Mutating a nanobody against a MOSC domain-containing protein

The target is a MOSC domain-containing protein from Bacillota.

Target sequence: MAKILCVCISKERKTCSQNIHECEADLQGLVGDVHYGMGGRKQVSLLPYEKVKEYFEQSEEEFRYGRFGENLLVEGIDWNSIAEGNRFRCGDVLLEAVRIGAGGPASNAYKGEKVCTPMEPWFVFCQILEAGRLREGEIILQQR

Starting nanobody, numbered sequentially rather than by an antibody scheme: EVQLVESGGGLVQAGGSLRLSCVASGITFKILALAWYRQPPGNERDWVATIIVSSIRYADSVKGRFTVSRDNAKNTLYLQMNSLEPEDTATYYCWDWLRYIWGQGTLVTVSS

All structures and binding outcomes here come from a structure prediction model, and none has been measured in an assay.

Trial 1 is V53L in the nanobody's CDR2, and it ranks far lower than the starting design. V53 rests against target E54 and Y55, whereas the leucine variant has no reliable predicted placement. Leucine is longer and branches farther from the backbone, so it may fit poorly against this helix. The starting design remains the template, meaning the best design so far, on which each mutation is made.

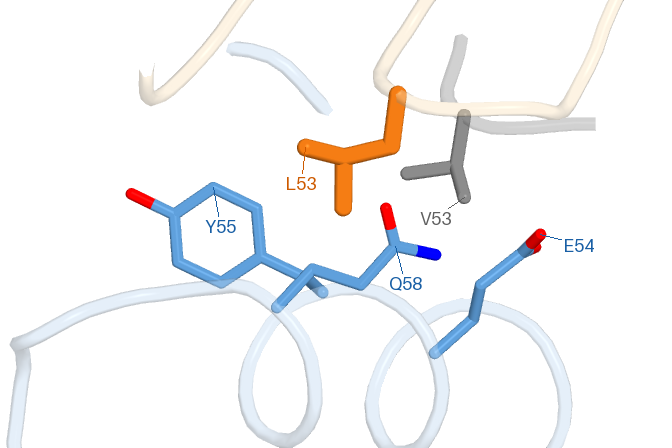
V53L beside target E54, Y55 and Q58, with the old side chain in gray, the new one in orange and target residues in blue. Only one of the repeated predictions is pictured each time, with dashes for its possible hydrogen bonds; the description keeps to bonds found in a majority of the models.

Trial 2, V53R, is strongly disfavored by the calculation. An arginine near target E54 might be expected to form a salt bridge, but the model cannot dock this variant with confidence. A long, charged side chain is probably a poor substitute for valine's compact contact with the helix.

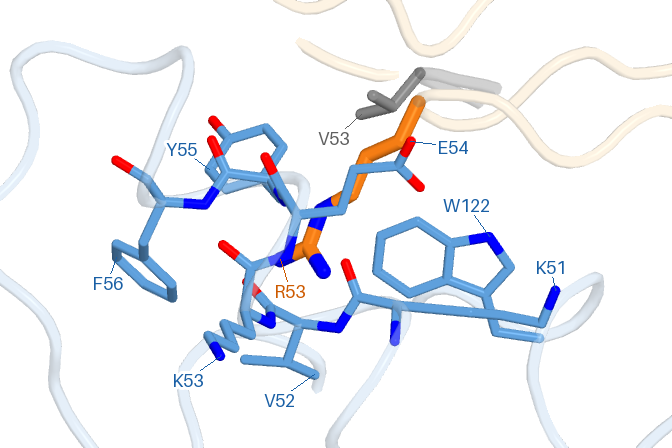
V53R overlaid on the template's pose, with target residues including K51, E54, Y55 and W122.

Trial 3 makes L32D in CDR1, and by the model the result is much less likely to bind. L32 lies against target Y55, Q58 and S59, and with aspartate no dependable complex emerges. The likely cost is twofold: less nonpolar surface to cover the tyrosine, and a charge that must shed water to sit there.

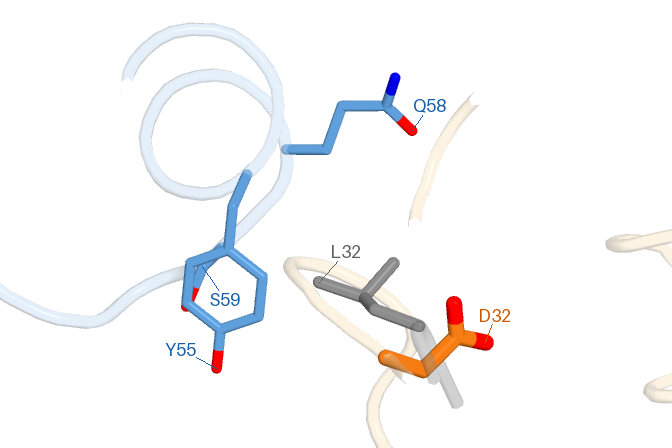
L32D overlaid on the template's pose, near target Y55, Q58 and S59.

Trial 4, L32V, ranks lower than the template. Valine reaches the same target residues, Y55, Q58 and S59, while elsewhere binder I52 loses contact with target P121. Being one carbon shorter, valine may fill the space less snugly even though its neighbors are unchanged. L32 stays.

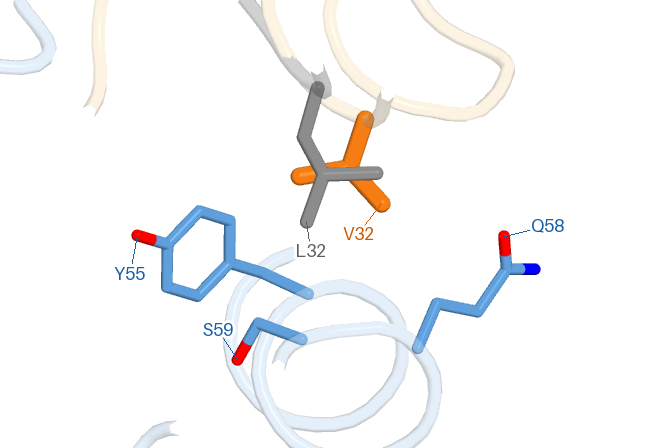
L32V with target Y55, Q58 and S59.

Trial 5, S55I in CDR2, is computed to be unfavorable. Serine and isoleucine both sit against target K51, so the contacts alone do not explain the drop. One possibility is that a small hydroxyl makes a better neighbor for a charged lysine than a bulky hydrocarbon does.

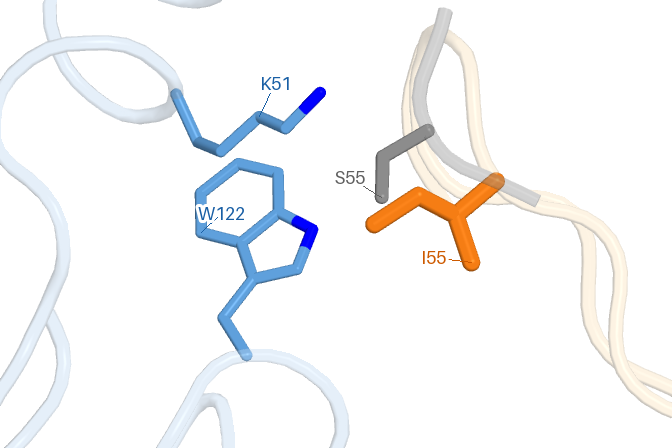
S55I with target K51 and W122.

Trial 6 brings I52L to CDR2 and ranks about level with the template. I52 touches target M119, P121 and W122, a largely nonpolar patch, and leucine keeps the methionine and tryptophan but not the proline. Binder T50 gains target W122, and binder R57 gains packing with P121 and W122, while binder W97 loses target G104 and P121. These gains and losses may cancel, and the mutation is not kept.

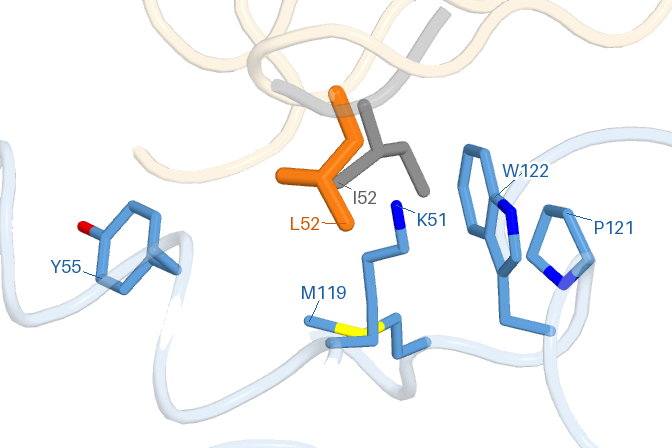
I52L among target K51, Y55, M119, P121 and W122.

Trial 7 is V53N, which the calculation heavily disfavors. Valine's contacts with target E54 and Y55 give way to an uncertain placement of the nanobody. Asparagine is close to valine in size, so length cannot be the whole story. Taken with leucine and arginine, it suggests that this position needs a side chain that is both compact and nonpolar.

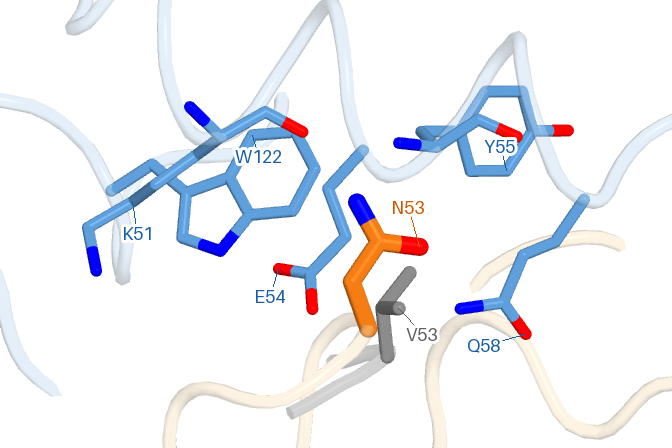
V53N overlaid on the template's pose, with target K51, E54, Y55, Q58 and W122.

Trial 8, W97L in CDR3, leaves the nanobody about as likely to bind, by the model. Tryptophan spans target G104, M119 and P121, while leucine meets P118 in a shifted pose. Binder I52 trades target P121 for P118, and binder R45 and T50 pick up target Y110 and W122, respectively. The large ring appears dispensable, but with no clear gain the template is unchanged.

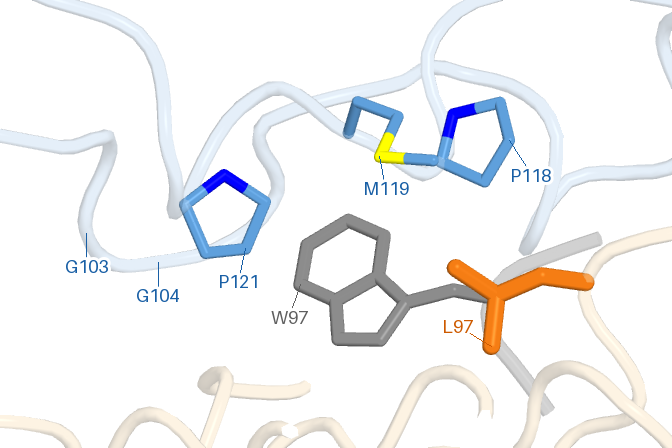
W97L with target G103, G104, P118, M119 and P121.

Trial 9, F29G in CDR1, is computed to be roughly neutral. Neither phenylalanine nor glycine makes a lasting contact with the target, which probably explains why removing an entire ring matters so little. The template keeps F29.

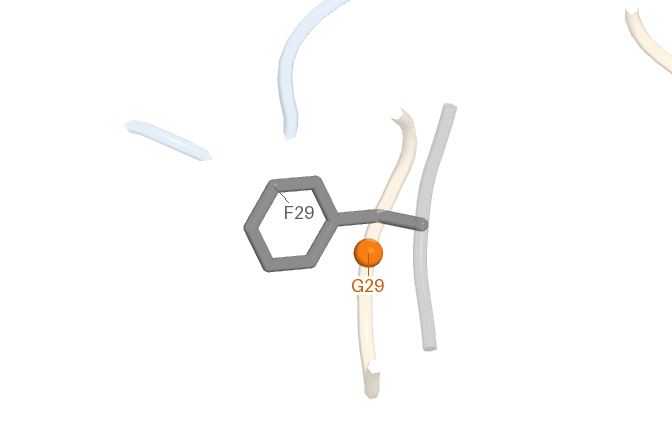
F29G, with no target residue close enough to be drawn.

Trial 10 makes L98V in CDR3, and the ranking hardly moves. L98 lies against target Y55 and M119, whereas valine only grazes Y55. As the nanobody shifts, its W47, T50 and I52 gain target P121, W122 and P118, respectively, while its I52, V53 and W97 lose P121, Y55 and G104. The new contacts may compensate for the old, and L98 is retained.

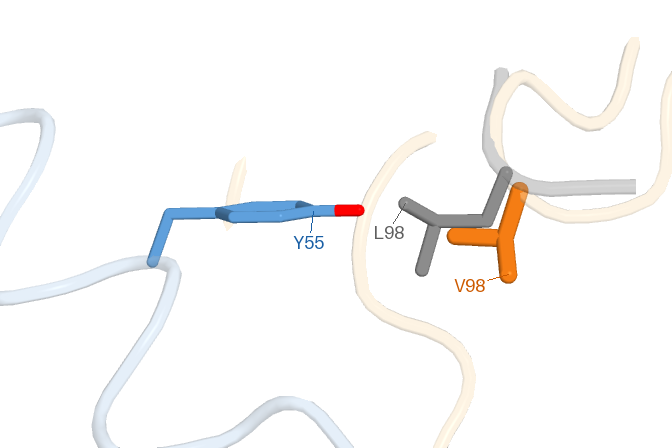
L98V beside target Y55, with the old binder overlaid on the new pose.

Trial 11, W97I, is favored by the calculation and becomes the template. Isoleucine exchanges tryptophan's contacts with target G104, M119 and P121 for the nonpolar rings of P105 and P118. The pose shifts, bringing binder W47 onto target P121, T50 onto W122 and I52 onto P118, while binder I52 and V53 let go of target P121 and Y55. Since leucine was neutral here, smaller size alone seems insufficient, and isoleucine's branching close to the backbone may suit this surface better.

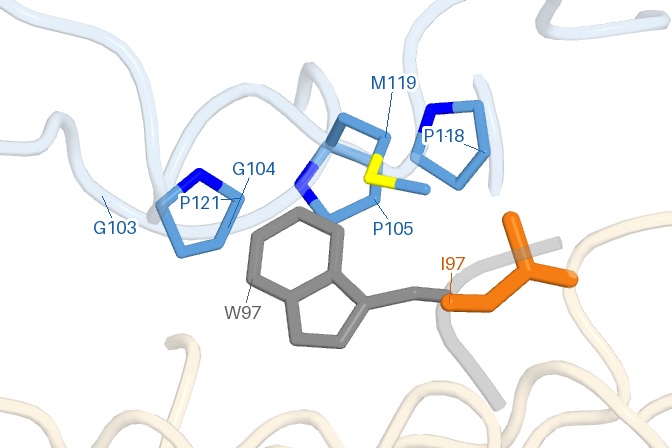
W97I with target G103, G104, P105, P118, M119 and P121.

Trial 12, Y100W in CDR3, ranks about the same as the new template. In that template, Y100 hydrogen-bonds to the backbone of target V115. Tryptophan instead lies against target A109, Y110 and V115. Broader packing apparently makes up for the lost bond without surpassing it, and the mutation is not carried forward.

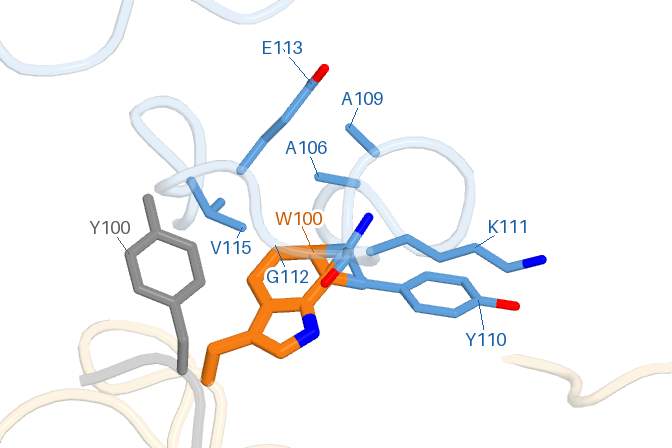
Y100W with target residues including A109, Y110 and V115.

Trial 13 is L98Q, computed to be highly unfavorable. Leucine's nonpolar contact with target Y55 becomes a hydrogen bond from glutamine to the same residue. That bond may not repay the cost of taking an amide out of water. Valine was tolerated on the earlier template, which points to polarity as the likelier problem.

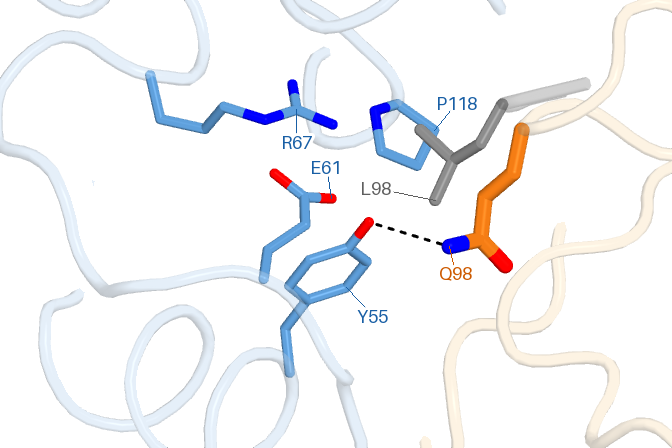
L98Q with target Y55, E61, R67 and P118.

Trial 14, R57L in CDR2, ranks far below the template. R57 lies across target P121 and W122, but leucine reaches only the proline. Binder V53 regains target Y55, yet the contacts that binder W47, T50 and I52 acquired with W97I all disappear. Arginine's long chain and flat guanidinium group pack well against rings, and that reach may help hold the shifted pose.

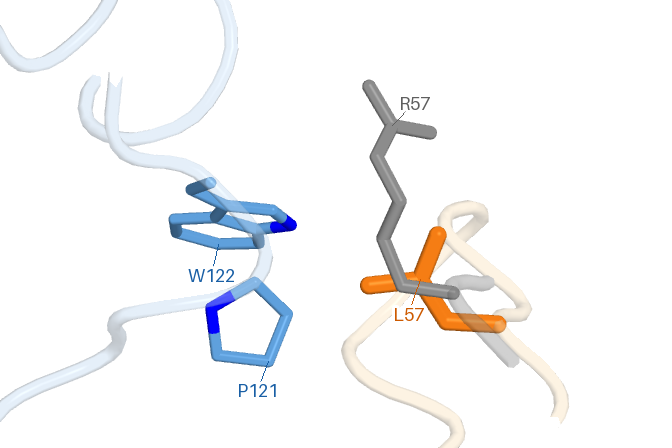
R57L with target P121 and W122.

Trial 15 repeats I52L, now alongside W97I, and by the model this design is more likely to bind. Leucine keeps isoleucine's contacts with target P118, M119 and W122 and adds Y55. In the binder's framework, Y37 gains a hydrogen bond to the backbone of target G104, and W47 trades G104 for A102. Binder T50 also reaches target P121. This mutation was neutral in trial 6, so its benefit depends on W97I, plausibly because the shifted pose lets leucine bridge two target helices. The double mutant becomes the template.

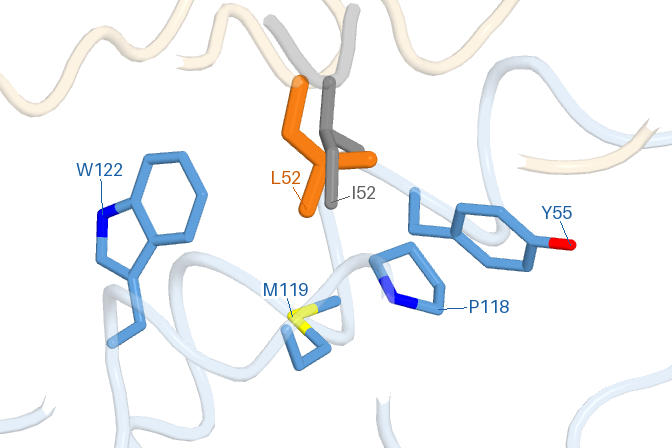
I52L among target Y55, P118, M119 and W122.

Trial 16, L32S, is sharply disfavored by the calculation. Where leucine covers target Y55, Q58 and S59, serine only brushes Q58, and binder K30 loses its hydrogen bond to that glutamine. Together with the aspartate and valine results, this suggests that position 32 needs both leucine's reach and its nonpolar character.

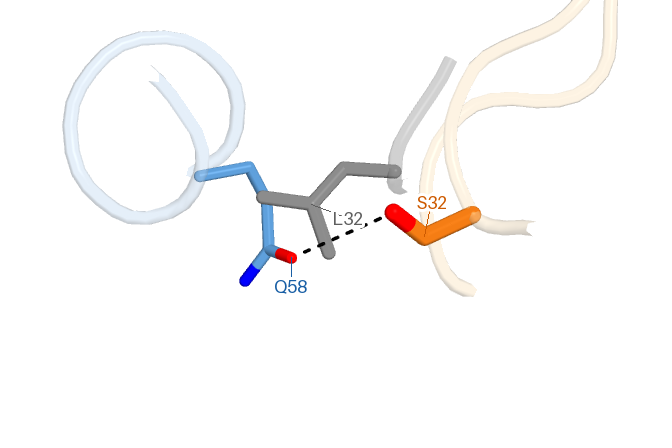
L32S beside target Q58, with the old binder overlaid on the new pose.

Trial 17 makes L52R, and the variant ranks far lower. L52 nestles among target Y55, P118, M119 and W122, while the arginine variant yields no trustworthy arrangement. This cluster accepts isoleucine or leucine but presumably cannot accommodate a longer side chain with a charge to bury.

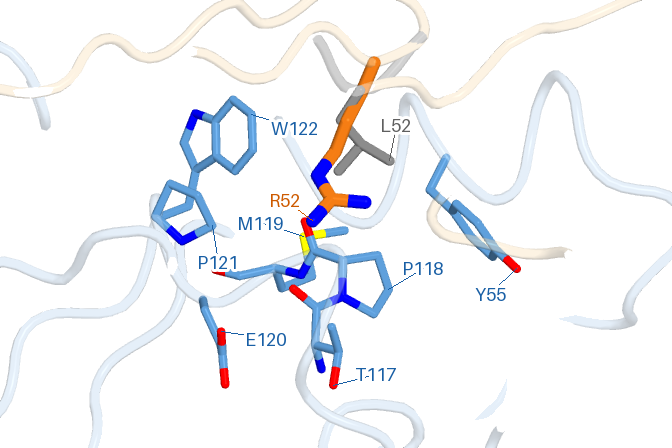
L52R overlaid on the template's pose, with target residues including Y55, P118, M119 and W122.

Trial 18, R57P, leaves the nanobody much less likely to bind, by the model. Arginine covers target P121 and W122, and with proline the model settles on no convincing complex. Like leucine, proline lacks arginine's reach, and its constrained backbone may also distort CDR2.

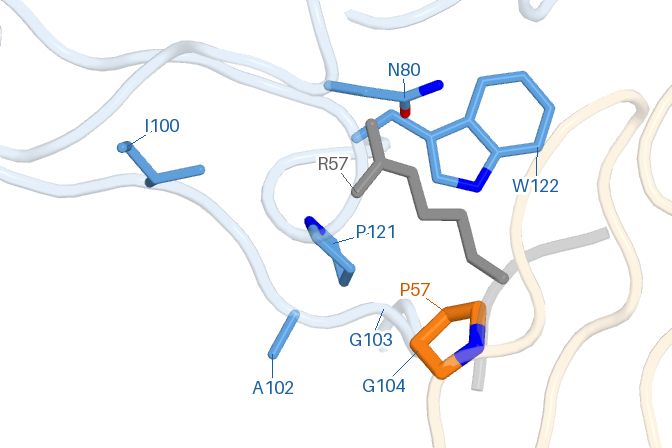
R57P with target residues including A102, G103, P121 and W122.

The best design overall is the template from trial 15, carrying I52L/W97I. It ranks far higher than the starting nanobody, and its interface is predicted with confidence.

Final sequence: EVQLVESGGGLVQAGGSLRLSCVASGITFKILALAWYRQPPGNERDWVATILVSSIRYADSVKGRFTVSRDNAKNTLYLQMNSLEPEDTATYYCWDILRYIWGQGTLVTVSS

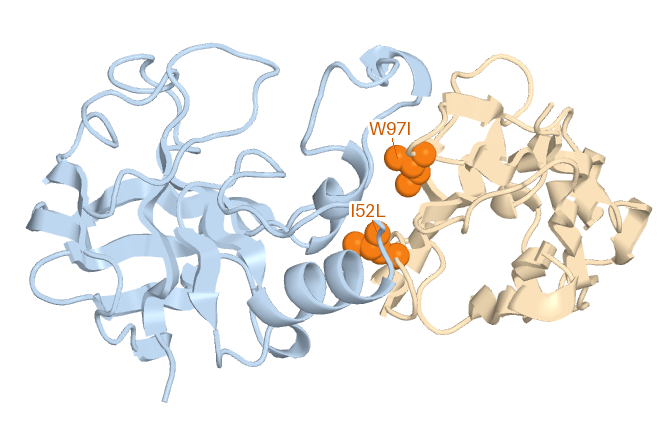
The whole final complex, with the target in pale blue, the binder in pale orange and the I52L/W97I side chains as orange spheres.

Against this target, the predictions favor well-fitted aliphatic side chains around target Y55 and the T117 to W122 stretch. On the binder, that means leucine at 32 against target Y55, Q58 and S59, compact valine at 53 beside target E54, and a nonpolar residue such as leucine at 98. Isoleucine at 97, which ends up on target T117 and P118, pairs with leucine at 52, which links target Y55 to P118, M119 and W122.

Around that core, the predictions favor arginine at 57 across target P121 and W122, and serine at 55, which in the final model hydrogen-bonds to target K51 and E54. Binder K30, Y37 and S54 add hydrogen bonds, and R45, W47, T50, W95 and W102 add packing, though none of these was varied. Position 100 accepts tyrosine or tryptophan, and position 29 tolerates glycine.

The changes to avoid, by the model, are charged or polar side chains at binder positions 32, 52, 53 and 98, shorter ones at 32 and 57, and bulkier ones at 53 and 55.